# Side-chain preferences of a minibinder against a MoaD/ThiS family protein

The target, a MoaD/ThiS family protein from Micrococcales, is modelled with the sequence: MAMLIRYFAAASAATGIEEETLELERELTLGQLESLLGERHPGDAGSANRSTAGSGGPSGRIGGRRALSDVLTRCSFLRNGAATTDRSTVLAPTDSIDVLPPFAGG

The starting design is a 72-residue minibinder: SIIVEIDFRGKTYRKEGENAMRTMAYLFQDILRKVEGVSKKDMLKIKNQIEKRYPKLKKKVEFFKKLLKDYQ

Folding the sequences together gives this model.
């Protein structure tokens, strides 16, 4: 069964994609989904691309992708188009999830 | 289908979709990608325009108010 994940704004920038599907065998909570997505998208610190020994500032270089887990801390979610705030909410493997970080300019 | 259309800085932005929340999310994203220097105040003006223009969406637009407050 497949869950559709859509990434908006900073979440899309962090993942480098606008959407993906996850093959899931069973239900999971929103909190479990967050953990799974963070593991799938660790950013440049976990990139298969060349890693550098030593590093600059906070966990990555400017211009690299940020870890999705950092972005997710402030995201809101839509489950099948409806706002979903409780991280203990149980999601069906066929649900559609929209990942919405706070919107702002700059 | 649902259409959301607004005017911002002399241009019209329009999105169409099957879900009001997602359509508005795409609309805000489109503006932020295309326009430089969009402030929180500008985003609140856009939000208010949607509320005035599409009264049926007022409660859904309140969800986006939270997103505007939490990002800064």
């Amino acid at each position: 069964m497949a869950m559709l994940i859509r990434y908006f704004a900073a979440a899309s920038a962090a993942t480098g994609i606008e959407e993906e599907t996850l093959e899931l065998e069973r239900e999971l909570t929103l909190g479990q989904l967050e953990s799974l997505l963070g593991e799938r998208h660790p950013g440049d610190a976990g990139s298969a691309n060349r890693s550098t020994a030593g590093s600059g500032g906070p966990s990555g270089r400017i211009g690299g992708r940020r870890a999705l887990s950092d972005v997710l801390t402030r995201c809101s979610f839509l489950r099948n188009g409806a706002a979903t705030t409780d991280r203990s909410t149980v999601l069906a493997p066929t649900d559609s999830i929209d990942v919405l970080p706070p919107f702002a300019g700059g | 289908s649902i259409i959301v259309e607004i005017d911002f800085r002399g241009k019209t932005y329009r999105k169409e979709g099957e879900n009001a929340m997602r359509t508005m999310a795409y609309l805000f994203q489109d503006i932020l990608r295309k326009v430089e220097g969009v402030s929180k105040k500008d985003m609140l003006k856009i939000k208010n325009q949607i509320e005035k223009r599409y009264p049926k969406l007022k409660k859904k637009v309140e969800f986006f108010k939270k997103l505007l407050k939490d990002y800064q």

The site spans the target's strand residues Arg6, Phe8, Ser76, Leu78, Asp98 and Leu100 and a loop containing Pro102, Phe103 and Ala104. The starting binder meets it mainly through helices 1 and 3. Each variant is made from, and compared with, the best design so far, called the parent sequence. All structures, and all gains, losses and neutral effects, are computed rather than measured.

1. Ala25Leu, in binder helix 1, is predicted to be severely damaging. Ala25 rests against the target's Phe8, whereas the leucine variant cannot be placed reliably on the target. A branched side chain probably needs more room than this position offers.

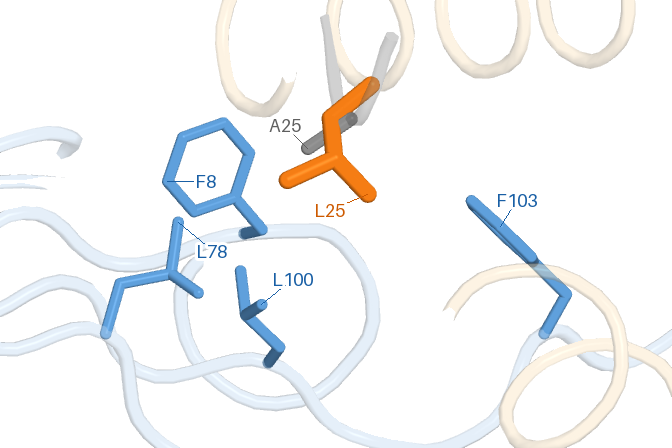
Ala25Leu with target Phe8, Leu78, Leu100 and Phe103; close-ups show the old side chain in gray, the new in orange and target residues in blue. Here and below, any dashes link polar atoms that lie close in one sampled model; the text counts only contacts that most of the models share.

2. Ala25Val gives a poorer predicted binder. Valine keeps the contact with target Phe8 and reaches Leu100, while binder Met43 and Leu67 gain interactions with target Phe103. However, binder Arg22 stops packing against Asp98, and binder Arg33 loses its salt bridge to Glu18. Together with the leucine result, this suggests that added bulk at position 25 disturbs the seating of helix 1.

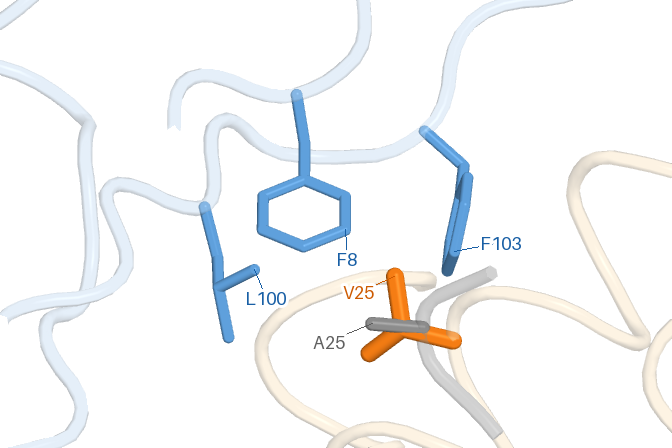
Ala25Val beside target Phe8, Leu100 and Phe103.

3. Asp70Tyr, in helix 3, is predicted to be damaging. Aspartate lies against target Pro102, and tyrosine retains that contact while adding Arg74. The contacts do not explain the decline.

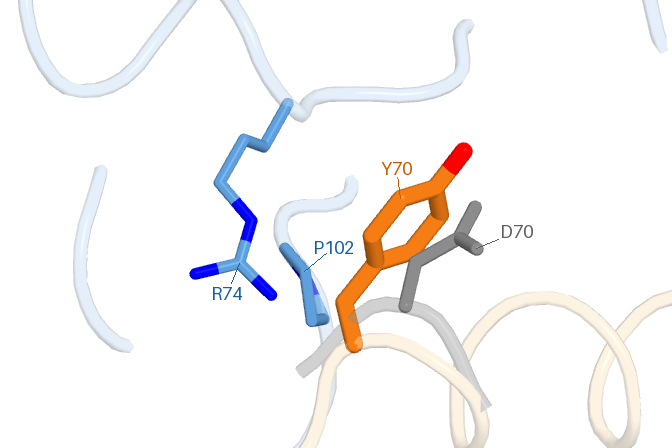
Asp70Tyr with target Arg74 and Pro102.

4. Arg22Glu and Leu68Met together yield a much poorer predicted binder, with no dependable bound arrangement. In the parent sequence, Arg22 on helix 1 forms a salt bridge with target Asp98 and lies against Arg6 despite their like charges, while Leu68 on helix 3 touches target Phe103. Glutamate may be repelled by Asp98, but the effects of the two mutations cannot be separated.

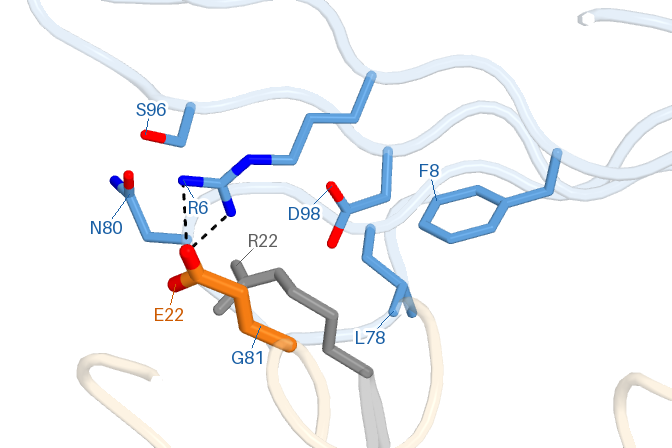
Arg22Glu amid target residues including Arg6, Phe8 and Asp98.

5. Lys40Pro, in helix 2, is predicted to be advantageous and enters the parent sequence. Lysine has no persistent target contact, whereas proline sits against Ala104. Binder Leu67 also gains a backbone-to-backbone hydrogen bond with target Phe103. The rigid, nonpolar ring may help the target's loop settle against the binder.

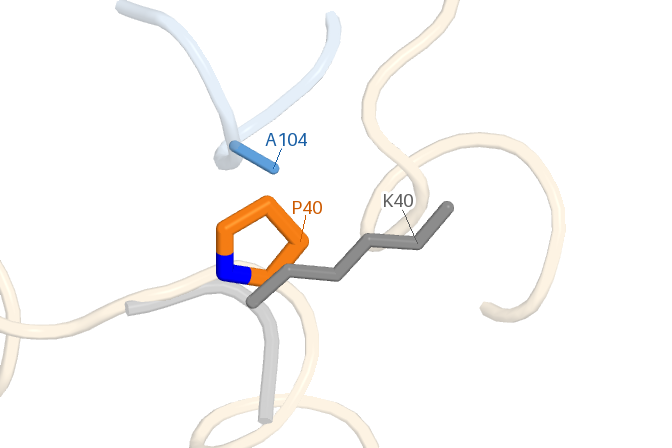
Lys40Pro next to target Ala104.

6. Phe28Trp, in helix 1, is predicted to be strongly damaging. Both rings contact target Phe103, but binder Leu67 loses its contact with target Ser76. That small difference hardly accounts for so large an effect, although the bigger indole may fit poorly beside Phe103.

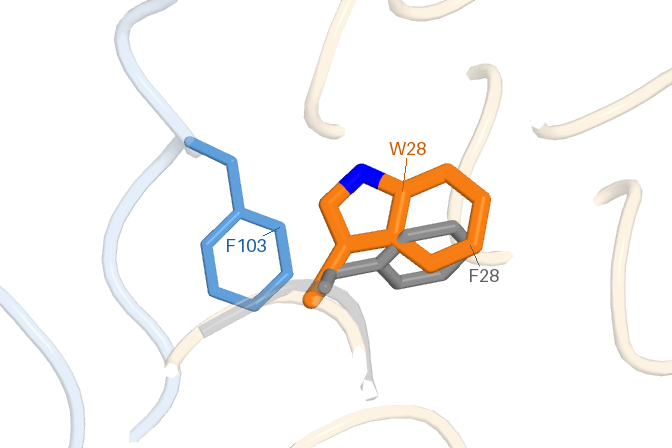
Phe28Trp alongside target Phe103.

7. Combining Arg22Asn with Gln29Leu, both in helix 1, produces a far poorer predicted binder whose placement is uncertain. Asparagine lacks the charge for a salt bridge to target Asp98. Gln29 touches target Phe8 and hydrogen-bonds to the backbone of Ala9, a bond that a leucine side chain cannot make. Either loss, or both, could be responsible.

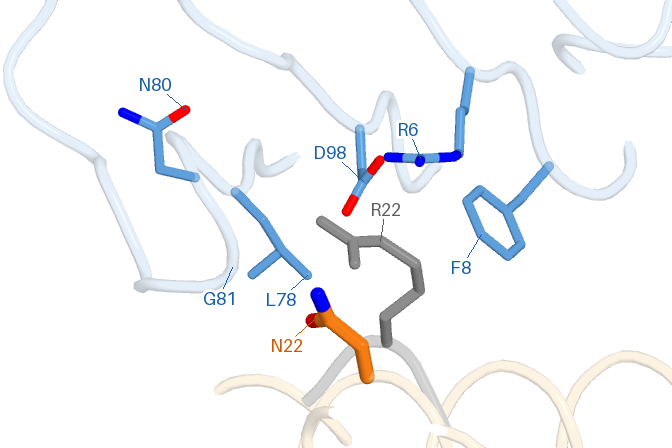
Arg22Asn, overlaid on the earlier design's pose, with target residues including Arg6 and Asp98.

8. Arg22Lys is predicted to be severely damaging, and no reliable complex emerges. Because lysine is also positive, charge alone appears insufficient here. Arginine's longer reach and flat guanidinium group may be what allow it to pair with target Asp98 while lying against Arg6.

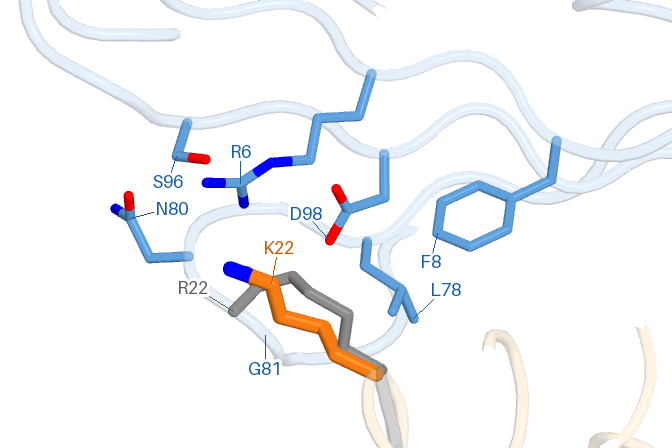
Arg22Lys near target Arg6, Asp98 and their neighbors.

9. Phe64Leu, in helix 3, makes a much poorer predicted binder. Phenylalanine packs against target Phe103, whereas leucine only grazes Leu100. Binder Phe63 also loses target Leu100, and binder Leu67 loses Ser76 and Pro102. The aromatic ring thus seems to support the packing of this whole stretch of helix.

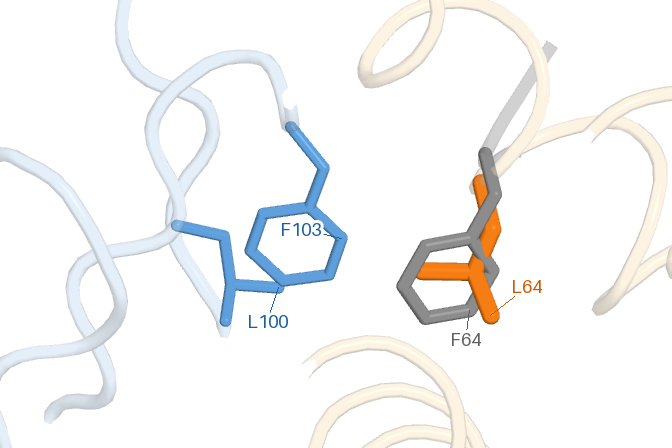
Phe64Leu with target Leu100 and Phe103.

10. Tyr71Phe, near the end of helix 3, is predicted to be tolerated. In the current parent sequence, tyrosine just brushes target Arg74, while phenylalanine lies along Phe103, Ala104 and Gly105. The hydroxyl appears dispensable, but the new contacts bring no clear benefit, and tyrosine is retained.

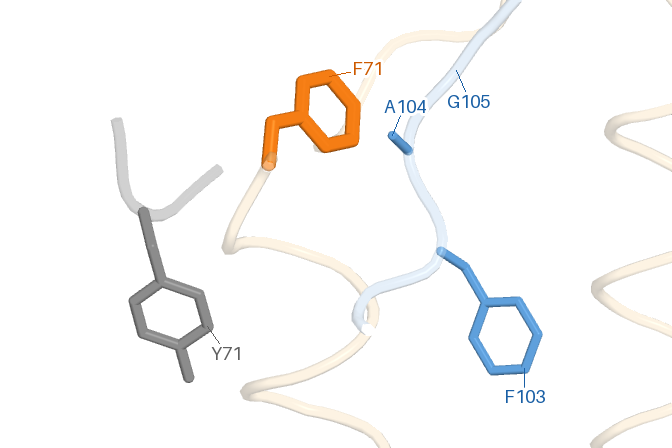
Tyr71Phe, with the old binder overlaid on the new pose, beside target Phe103, Ala104 and Gly105.

11. Phe28Gln is predicted to be highly damaging. Glutamine still touches target Phe103 and adds a hydrogen bond to its backbone, but the binder shifts. Its Met43 and Lys47 gain contact with Phe103 as Leu32 loses it, and its Arg22 and Gln29 cease packing against target Arg6 and Phe8, respectively. Since tryptophan also fares badly, position 28 seems to need both the size and the nonpolar character of phenylalanine.

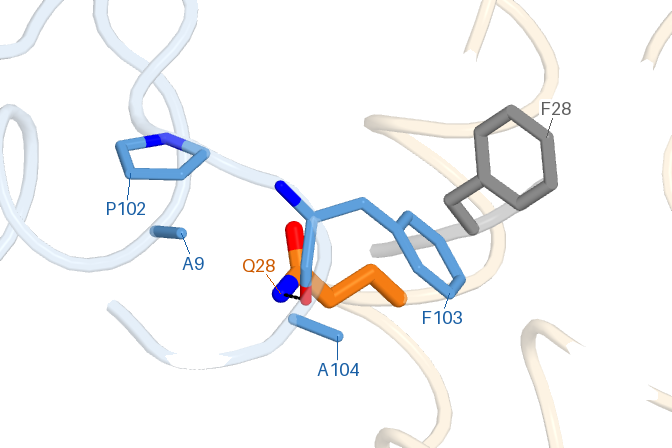
Phe28Gln among target Ala9, Pro102, Phe103 and Ala104.

12. Leu67Arg, in helix 3, gives a better predicted binder and is carried forward. Leucine contacts target Ser76, Leu100, Pro102 and Phe103, with a backbone hydrogen bond to the last. Arginine instead hydrogen-bonds to Ser76 and the backbone of Arg74. Binder Ala25 and Met43 gain contact with Phe103, and binder Val38 forms a backbone hydrogen bond with Gly106. Meanwhile, binder Phe63 loses Leu78 and Leu100, and binder Leu68 loses Phe103. The new polar bonds and rearranged loop contacts plausibly outweigh the lost packing.

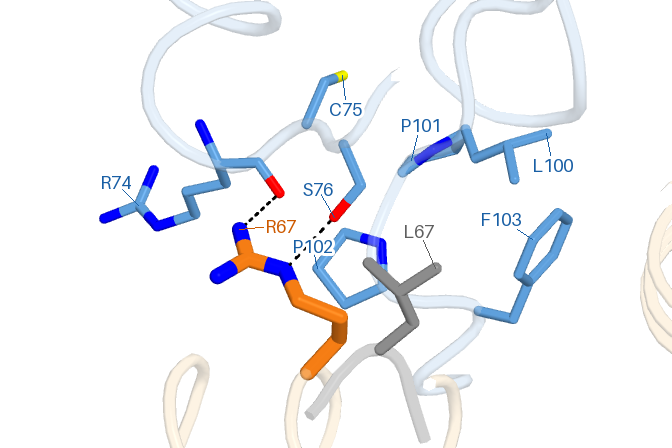
Leu67Arg with target residues including Arg74, Ser76, Leu100 and Phe103.

13. Lys47Arg in helix 2 and Asp70Glu in helix 3 are jointly predicted to be advantageous, and both join the parent sequence. Lys47 hydrogen-bonds to the backbone of target Phe103, and arginine, with its additional donors, also engages that of Pro102. Neither acid at position 70 holds a lasting target contact here. Arginine offers the more visible explanation, but neither mutation is tested alone.

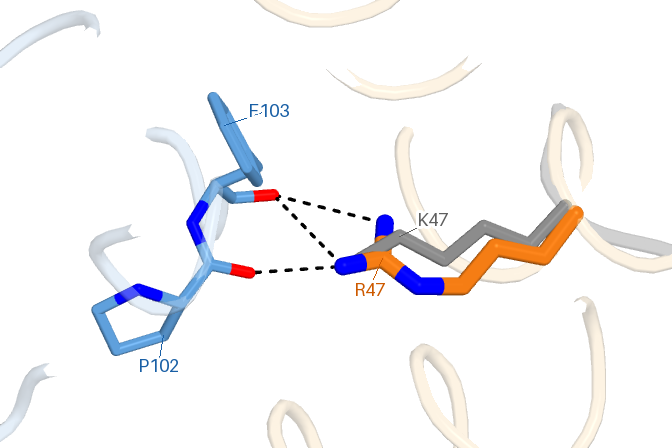
Lys47Arg beside target Pro102 and Phe103.

14. Phe64Glu is predicted to be damaging. The ring's packing against target Leu100 and Phe103 dwindles to marginal contact, and binder Arg47 loses its hydrogen bond to the Phe103 backbone. A carboxylate probably suits this nonpolar patch poorly and, like leucine, fails to replace the broad aromatic surface.

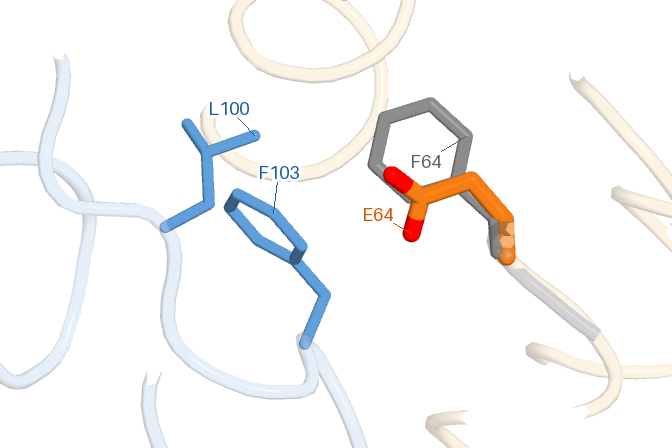
Phe64Glu near target Leu100 and Phe103.

15. Arg33Lys, in helix 1, is predicted to be tolerated, leaving the parent sequence unchanged. The salt bridge to target Glu18 disappears and lysine finds no stable partner, while binder Arg67 gains a hydrogen bond to target Ser76. The bridge may contribute little, or the new bond may offset its loss.

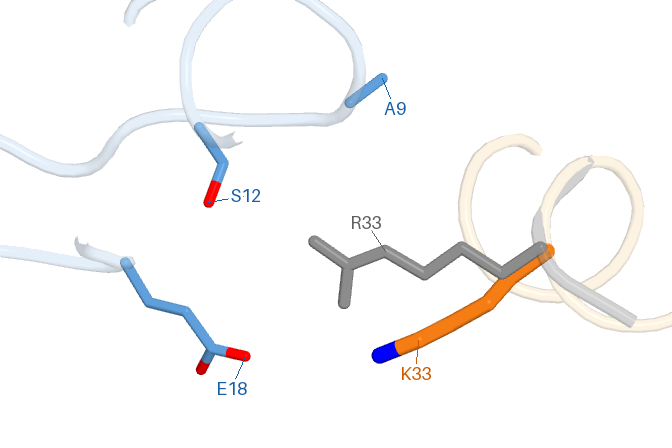
Arg33Lys with target Ala9, Ser12 and Glu18.

16. Arg22Asp with Gln29Met gives a far poorer predicted binder, for which no trustworthy placement is found. Aspartate would bring a negative charge near target Asp98. Methionine might mimic glutamine's packing against target Phe8 and Ala9, but is a poor substitute for its hydrogen bond to the Ala9 backbone. The share of each mutation is unknown.

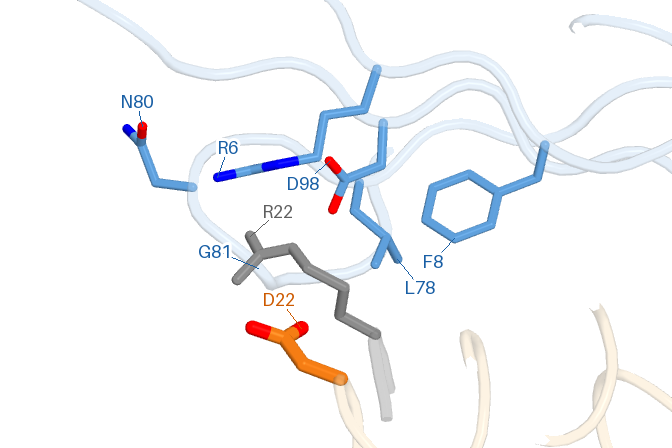
Arg22Asp, overlaid on the earlier design's pose, with target residues including Arg6, Phe8 and Asp98.

The best design is variant 13, a far better predicted binder than the start, with a confidently modelled interface. It carries Lys40Pro, Lys47Arg, Leu67Arg and Asp70Glu: SIIVEIDFRGKTYRKEGENAMRTMAYLFQDILRKVEGVSPKDMLKIRNQIEKRYPKLKKKVEFFKKRLKEYQ

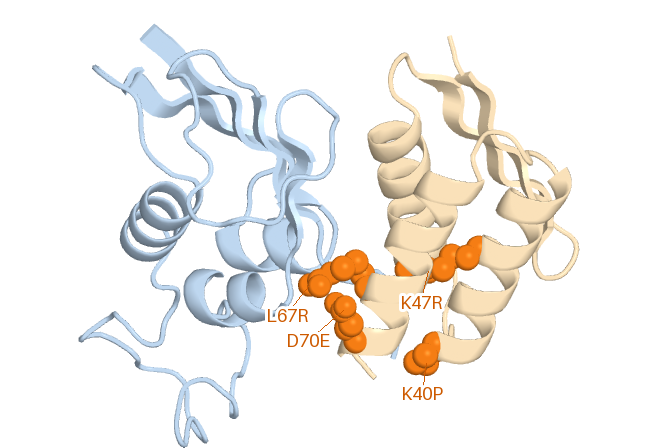
The final complex, with the target in pale blue, the binder in pale orange and side chains that differ from the start as orange spheres.

The predictions favor a binder that surrounds the target's Phe103 with nonpolar side chains, here Ala25, Phe28, Leu32, Met43 and Phe64. Among the residues tried, phenylalanine is preferred at positions 28 and 64, and the small alanine at 25. Arginine is favored at position 22, opposite target Asp98, where even lysine is a poor replacement. Binder Gln29, bonded to the Ala9 backbone, appears worth keeping, although it is only ever changed together with Arg22.

Around this core, the predictions favor proline at binder position 40 and arginine at 67, beside target Ser76. They also favor the pairing of Glu70 with Arg47, which bonds to the backbone of the target's loop. Positions 33 and 71 accept conservative changes. The changes to avoid are added bulk at 25, a larger or polar residue at 28, loss of the ring at 64, tyrosine at 70 and replacement of Arg22.